# Shaping an antibody against a DUF1330 protein

A phenylalanine on a helix, its greasy ring right beside an aspartate, marks this site on a DUF1330 domain-containing protein from Pseudomonadota. The binder is an antibody Fv.

Target sequence: MSKQKGYIYAELVVNDSAYFFNEYMPRVRPVLEQYDAKFLIGQDDPQVIEGGRDVKRVVFIEFDSPERAREFYYSKDYQDVIQYRFDSASAHLYLLDGIET

Starting design: VH: DVQLQESGPSLVKPSQTLSLTCSVTGDSIDNGLWSWIRKFPGNRLEYMGYVNHIGYTSYNPSLKSRISITRDTSKNQYYLDLNSVTTEDTATYYCANNPRGYWGQGTLVTVSA VL: DIVLTQSPATLSVTPGNSVSLSCRASQSVSTLLHWYQQKSHESPRLLIKAASSRMSGIPSRFSGSGSGTDFTLSINSVETEDFGMYFCQQSPDTVRTFGGGTKLEIK

Computed backbone of the complex, before any changes:
């Protein structure tokens, strides 16, 4: 089986959609590509099945390893562009270790 | 609510280091971007640089050899050190938080013999 | 560095009239151009984010427009509380820069 995957999971509130999608996303996309990241989910208004938590947008990104996901997040290249996310959205963001398969 | 307050000397001699503290309440400096900005006599503003939530810094190239921005998360404070000051560094210094647009009140620092 | 040129340097207006302030960038900043107001003895206040997004609590008489290199702040029906300095600021470059400012004063 393949090596253990790493993930970024985030719940976002996009306060300024034009800024987020026109300024942040185009800048972070090349950095994600540099780290061979797979953008698995980017969904607005997910269907709430249980609980009362108001979730506006969910992001789920896969990396080849948990170490690779951490390398992306703490990289100079990502940290140089993170300001555009802070300017346009709030987040609860998690680095996760996948289950080995 | 987020509040920022600058503190430090109001008078610094040429060739010395200007050192300022920004004390932050209402939010952790482990979140967002924490900036220093100065206003010169004549109303010109200059963005000096920032430190982010994990300690990464970005500086104005015109100041790069002289500036250092650091932080102490246990005190929820961040700092400006500007080396080798001249009278041209006389300005009101502000600390500020991106992206919320919060600013401190500003502190006037005069560089004079 | 991206140079922001604000014009006019001074704008005299009678309260009740409308004005437009210009900010021109030396190269494209996309929509990442922000407008601040600074009154005497106060800290700057962010009015408009990303060219056109008015911040909470800012009166509707303030509006922003533009993209790329040419940006405008409009104040419809200027009130006496609006007099002061207005600055534009860009953020796409890691070296963020401000314009030289426009002073809005009573005519």

All structures and binding outcomes here are computed predictions, not measurements. Binder residues carry H: or L: for the heavy or light chain, target residues have no prefix, and numbering is sequential along each chain.

At the start, the heavy chain lies against that phenylalanine, Phe86, and helical residues from Tyr73 to Asp87. The light chain meets Asp16, Tyr19, Glu23, Gln83, Tyr84 and Asp87. Each mutant is made from the best design so far, called the template.

## Mutant 1

How does L:R96E affect binding compared with the template?

Prediction: It probably underperforms by a wide margin. L:Arg96 in CDR-L3 hydrogen bonds to Gln83, and with glutamate no reliable bound arrangement emerges. The swap removes a hydrogen bond donor and puts negative charge near Asp87, which may repel it.

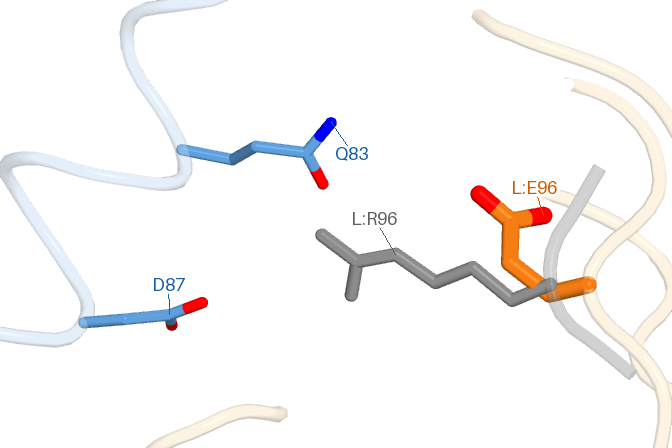
L:R96E overlaid on the template's pose, with the old side chain gray, the new one orange, and target residues Gln83 and Asp87 blue. Each close-up shows one of several predicted models, with close polar atoms joined by dashes; the description keeps to bonds found in a majority of the models.

## Mutant 2

Will the target be bound less tightly after H:G32N/H:H53N?

Prediction: No, more tightly, and this becomes the template. In CDR-H1, H:Gly32 only grazes Phe86, whereas asparagine rests against it. In CDR-H2, H:Asn53 keeps the histidine's hydrogen bond to Tyr73 and its contact with Phe86. H:Leu33 now reaches Phe86 too. Fuller enclosure of the ring may explain the gain, though neither swap can be credited alone.

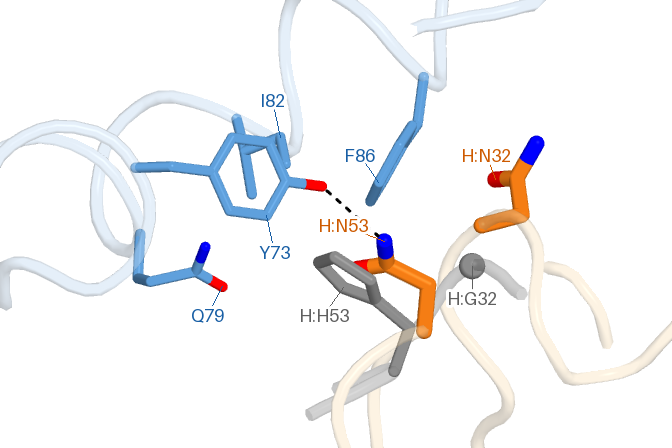
H:G32N/H:H53N with Tyr73, Gln79, Ile82 and Phe86.

## Mutant 3

Does L:D93E make the binder stickier?

Prediction: No, about equally sticky, so the template stays. L:Asp93 in CDR-L3 has no lasting contact, and the longer glutamate merely brushes Tyr84. A hydrogen bond from L:Ser53 to Asp16 also appears, without evident benefit.

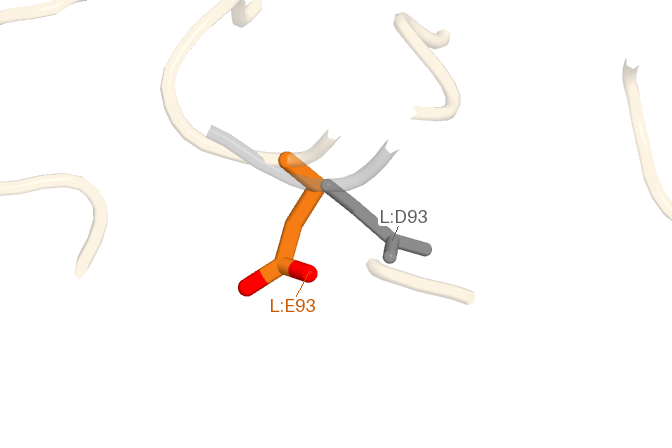
L:D93E, with no target residue near enough to draw.

## Mutant 4

If L:S30F were built, would it beat the template at binding?

Prediction: Probably not; it would fall far short. L:Ser30 in CDR-L1 hydrogen bonds to Glu23, while the mutant cannot be placed on the target with confidence. Phenylalanine lacks the hydroxyl, and its ring may crowd this charged patch.

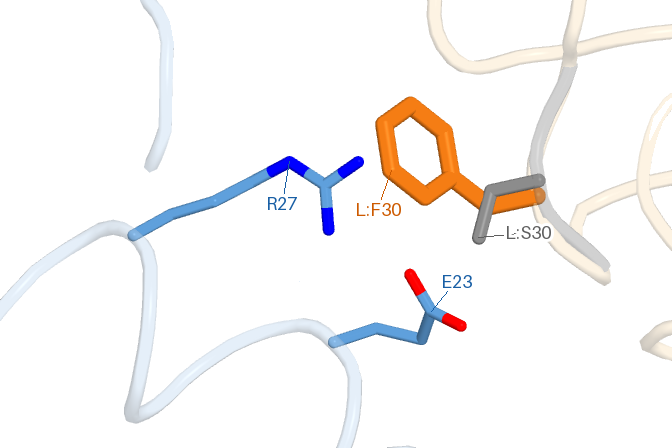
L:S30F overlaid on the template's pose, with Glu23 and Arg27.

## Mutant 5

Does L:K49A leave binding unchanged?

Prediction: No, binding goes down. L:Lys49, though a framework residue, donates a hydrogen bond to the backbone of Asp87. Alanine makes no stable contact, which suggests that the position needs a long side chain with a donor at its tip.

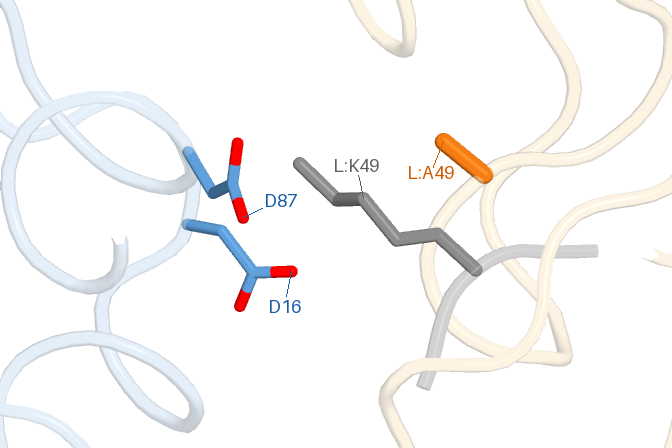
L:K49A with Asp16 and Asp87.

## Mutant 6

How does H:Y56L/L:K49Y compare with the template?

Prediction: It probably performs far worse. In the template, H:Tyr56 in CDR-H2 lies against Gln79 and hydrogen bonds to Asp80, while L:Lys49 holds the Asp87 backbone. The mutant finds no convincing way to dock. Leucine cannot supply the bond to Asp80, and tyrosine may fit poorly in place of lysine, but their effects cannot be separated.

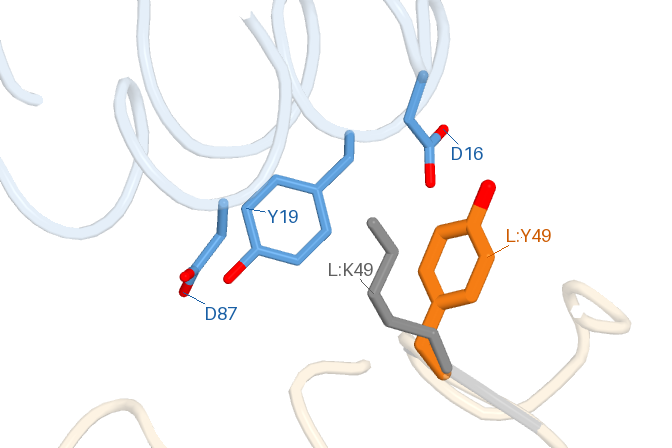
The L:K49Y swap overlaid on the template's pose, with Asp16, Tyr19 and Asp87.

## Mutant 7

Will H:L33Q loosen the hold on the target?

Prediction: No, it tightens it, and the swap is carried forward. H:Leu33 in CDR-H1 touches Gln83 and Phe86. Glutamine keeps only the Gln83 contact, while H:Tyr56 gains one with Lys76. An amide may suit the polar Gln83 better than leucine does, although no new hydrogen bond appears to support this.

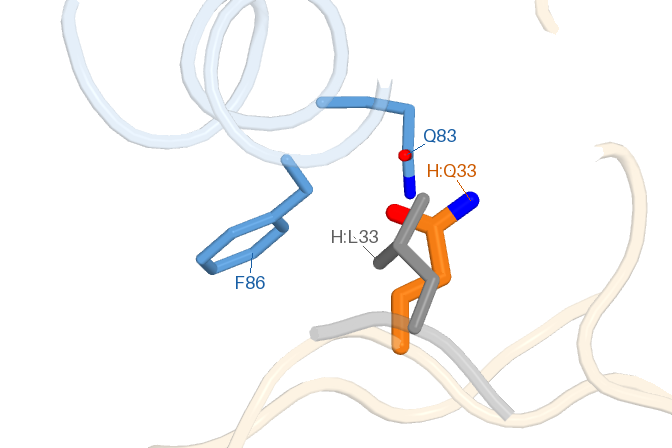
H:L33Q with Gln83 and Phe86.

## Mutant 8

Does L:D93E make this newer template stickier?

Prediction: No, it is about as sticky as before, and aspartate stays. Neither acid holds a contact with the target here, so the extra methylene seems to have nothing to offer.

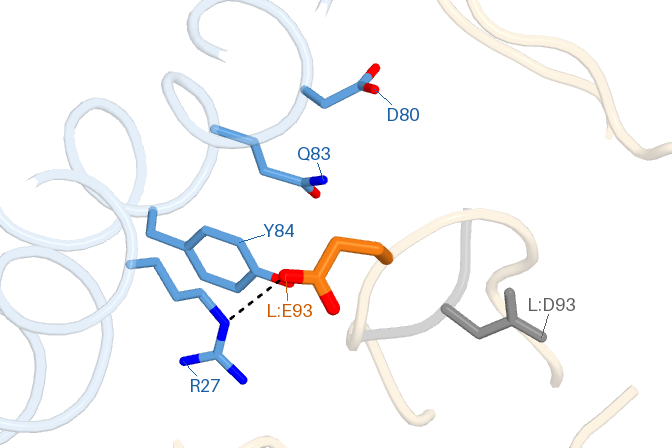
L:D93E with Arg27, Asp80, Gln83 and Tyr84.

## Mutant 9

Would a binder built with H:N98L beat the template?

Prediction: Probably not; they would be even. Neither asparagine nor leucine at this CDR-H3 position engages the target. Nearby, H:Gln33 and H:Pro99 gain contact with Phe86, and H:Arg100 bonds to its backbone. The contacts do not explain why this brings no gain, and the swap is dropped.

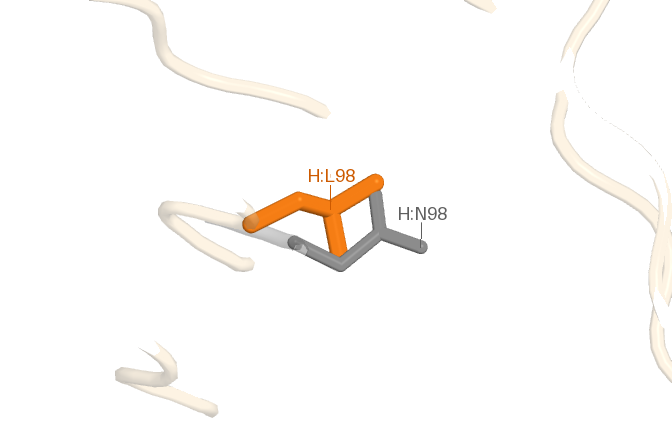
H:N98L, with no target residue near enough to draw.

## Mutant 10

Is binding unchanged by H:D30T?

Prediction: Yes, essentially unchanged, and the template stands. H:Asp30 in CDR-H1 has no persistent target contact, nor does threonine. The charge probably sits too far from the target to matter.

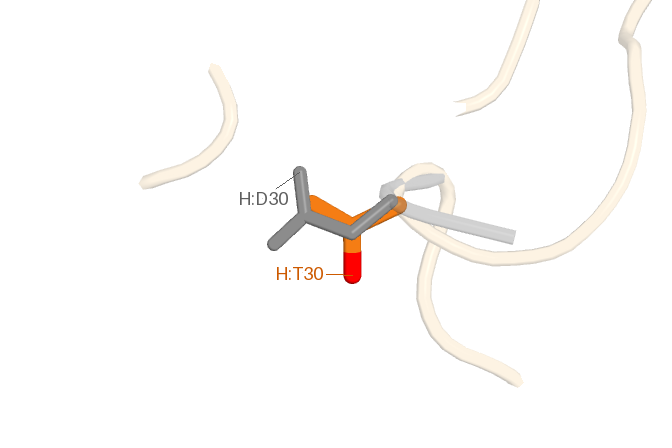
H:D30T, with no target residue within drawing range.

## Mutant 11

How does H:N53W fare against the template?

Prediction: It probably falls far behind. H:Asn53 hydrogen bonds to Tyr73 and nestles against Phe86, and with tryptophan there is no trustworthy complex. Histidine and asparagine both make these contacts, so the likely problem is an indole too large for the space.

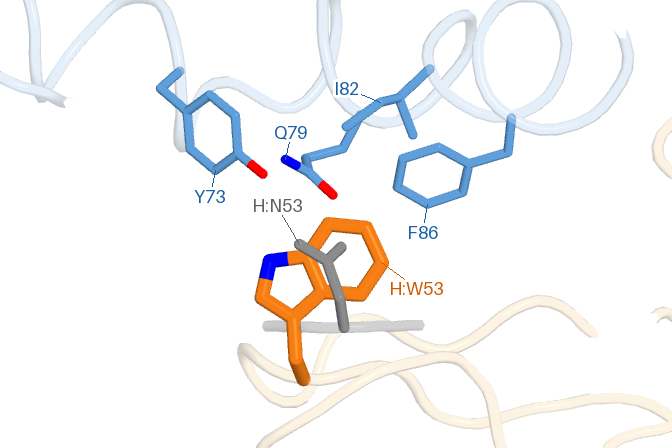
H:N53W with Tyr73, Gln79, Ile82 and Phe86.

## Mutant 12

Will the target be bound less tightly after L:L32N?

Prediction: Yes, much less tightly. L:Leu32 in CDR-L1 sits among Tyr19, Glu23 and Tyr84. Asparagine bonds to Glu23 and still touches Tyr84, but lets go of Tyr19. The hydrogen bonds from L:Ser30 to Glu23 and from the L:Pro92 backbone to Tyr84 also vanish. New Gln83 contacts from H:Asn32 and H:Pro99 do not compensate. Hydrophobic bulk between the tyrosines appears to steady the surrounding bonds.

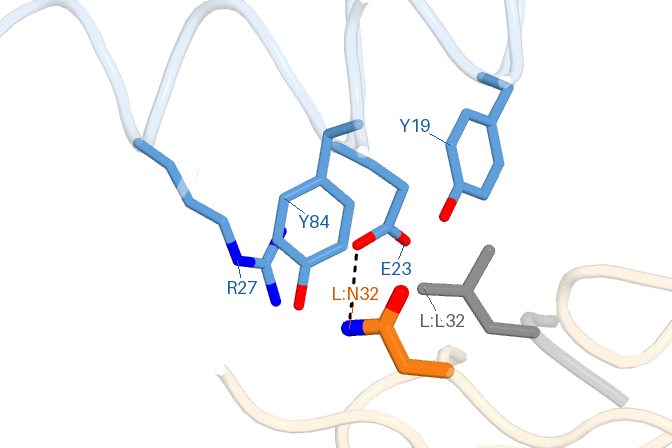
L:L32N with Tyr19, Glu23, Arg27 and Tyr84.

## Mutant 13

Does H:S58K make the binder stickier?

Prediction: Yes, stickier, and this is the new template. H:Ser58 in CDR-H2 makes no regular contact, whereas lysine reaches Asp80 and forms a salt bridge. It also comes close to the positive Lys76, but the attraction apparently outweighs that repulsion.

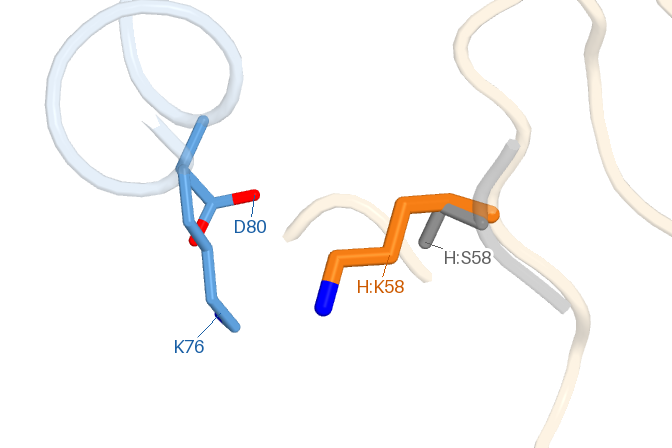
H:S58K with Lys76 and Asp80.

## Mutant 14

If L:L32I were made, would it outbind the template?

Prediction: Probably not; it would fall short. Isoleucine touches Tyr19, Glu23 and Tyr84 just as leucine does, yet the L:Pro92 backbone loses its hydrogen bond to Tyr84. Branching nearer the backbone may nudge that tyrosine, suggesting that shape matters here as well as hydrophobicity.

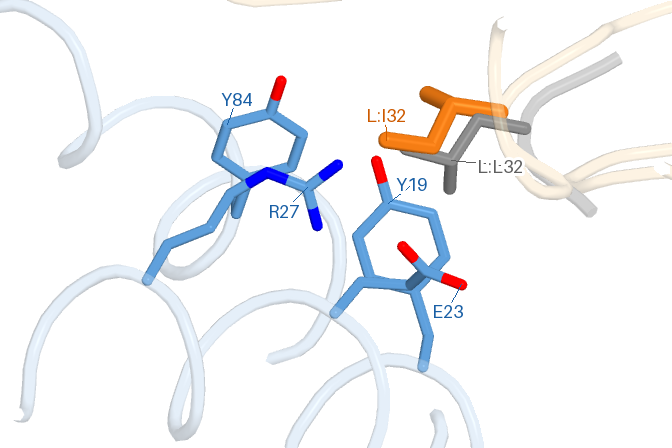
L:L32I with Tyr19, Glu23, Arg27 and Tyr84.

## Mutant 15

Does L:T31S leave binding unchanged?

Prediction: Yes, about the same, so threonine stays. Both residues hydrogen bond to Glu23 from CDR-L1, and threonine's methyl group seems dispensable. L:Lys49 picks up a contact with Tyr19 to no clear effect.

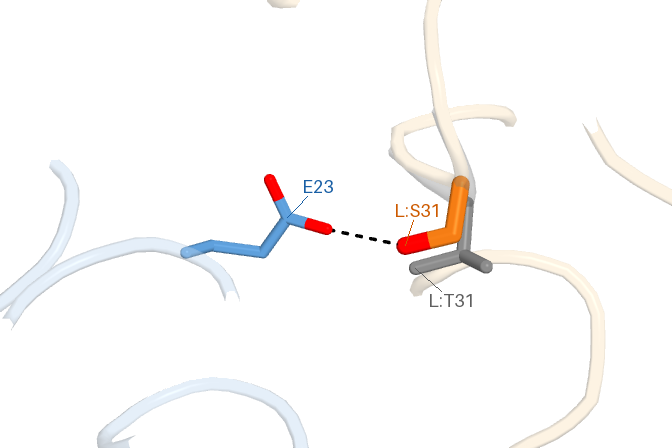
L:T31S with Glu23.

## Mutant 16

How does H:R100V measure up to the template?

Prediction: It probably underperforms severely. H:Arg100 in CDR-H3 hydrogen bonds to the backbone of Phe86. Valine, short and nonpolar, keeps no contact, and the antibody sits differently on the target. The arginine may therefore help set the binding orientation.

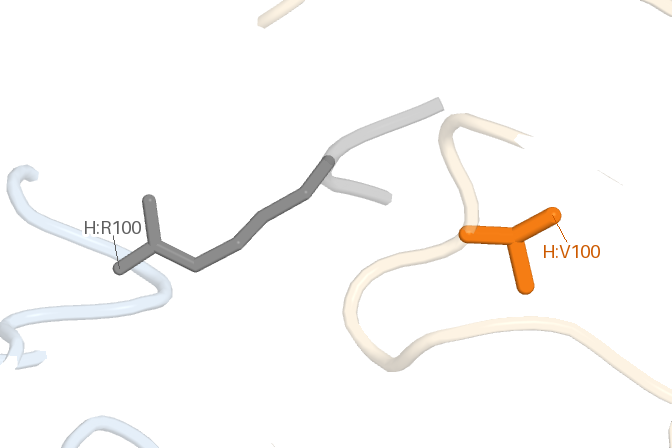
H:R100V with the template overlaid on the new pose and no target residue near enough to draw.

## Mutant 17

Will the target be held less tightly after L:K49R/L:D93E?

Prediction: No, about equally tightly, and neither swap is kept. L:Arg49 preserves lysine's bond to the Asp87 backbone and adds a salt bridge with Asp16. L:Glu93 leans on Tyr84, where aspartate has no firm contact. These additions may only repay the cost of drawing charged groups out of water.

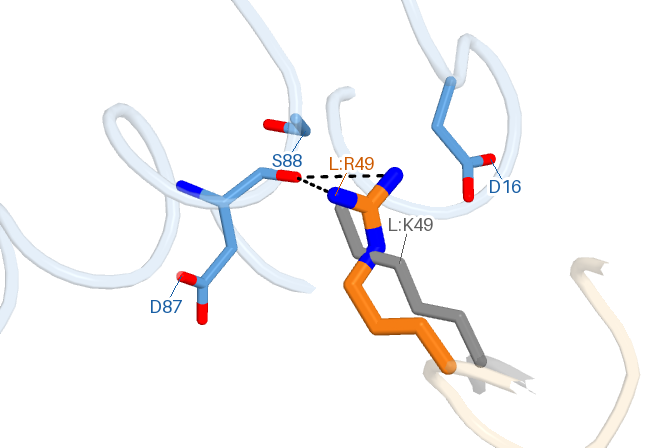
The L:K49R swap with Asp16, Asp87 and Ser88.

## Mutant 18

Does L:K49R/L:R96S make the binder stickier?

Prediction: No, far less sticky. In the template, L:Lys49 bonds to the Asp87 backbone, and L:Arg96 both hydrogen bonds to Gln83 and forms a salt bridge with Asp87. The mutant has no dependable binding mode. Since L:Arg49 is tolerated in mutant 17 and replacing L:Arg96 is costly in mutant 1, the serine is the likelier cause, though it is not tested alone.

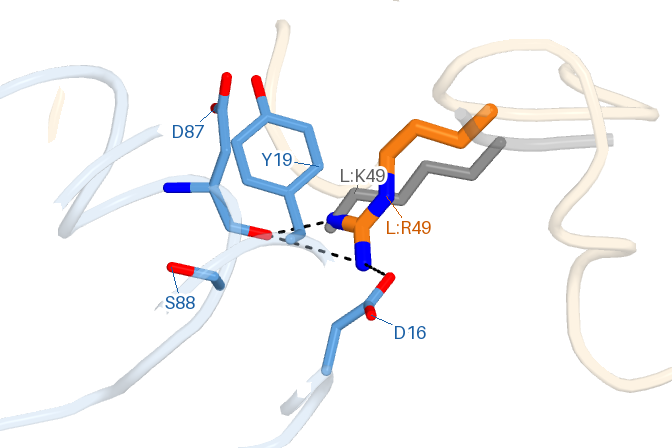
The L:K49R swap with Asp16, Tyr19, Asp87 and Ser88.

## Which design comes out best?

Mutant 13 does, carrying H:G32N/H:L33Q/H:H53N/H:S58K. It is predicted to bind far better than the start, with moderate confidence in the modelled interface.

Final design: VH: DVQLQESGPSLVKPSQTLSLTCSVTGDSIDNNQWSWIRKFPGNRLEYMGYVNNIGYTKYNPSLKSRISITRDTSKNQYYLDLNSVTTEDTATYYCANNPRGYWGQGTLVTVSA VL: DIVLTQSPATLSVTPGNSVSLSCRASQSVSTLLHWYQQKSHESPRLLIKAASSRMSGIPSRFSGSGSGTDFTLSINSVETEDFGMYFCQQSPDTVRTFGGGTKLEIK

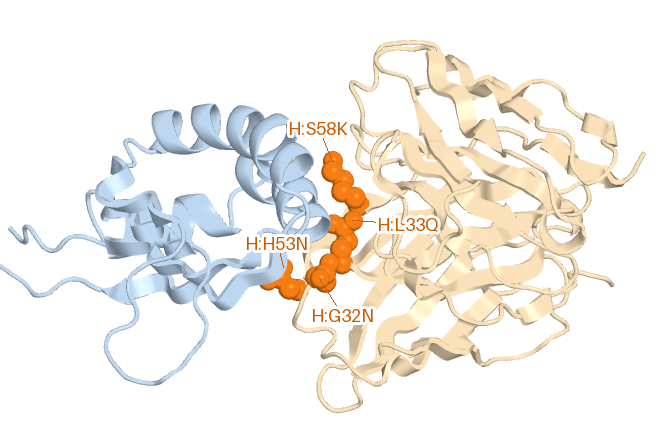
The whole final complex, with the target pale blue, the binder pale orange and the side chains that differ from the start as orange spheres.

## What does this target want from a binder?

The predictions favor long, positively charged hydrogen bond donors around Gln83, Phe86 and Asp87: L:Arg96, H:Arg100, and L:Lys49, where arginine also seems acceptable. They favor L:Leu32 between Tyr19 and Tyr84, with small hydroxyl residues at L:30 and L:31 facing Glu23.

On the heavy chain, they favor compact amides near Phe86 and Tyr73 (H:Asn32 and H:Asn53, as a pair), H:Gln33 beside Gln83, and H:Lys58 joining H:Tyr56 at Asp80. H:Asn52 and H:Ile54 contact Gln79, but their alternatives are untested.

They disfavor large rings at L:30 and H:53, asparagine or isoleucine at L:32, and shortening or reversing the charge of the basic anchors. The swaps tried at H:30, H:98 and L:93 make little predicted difference, even when extra contacts appear.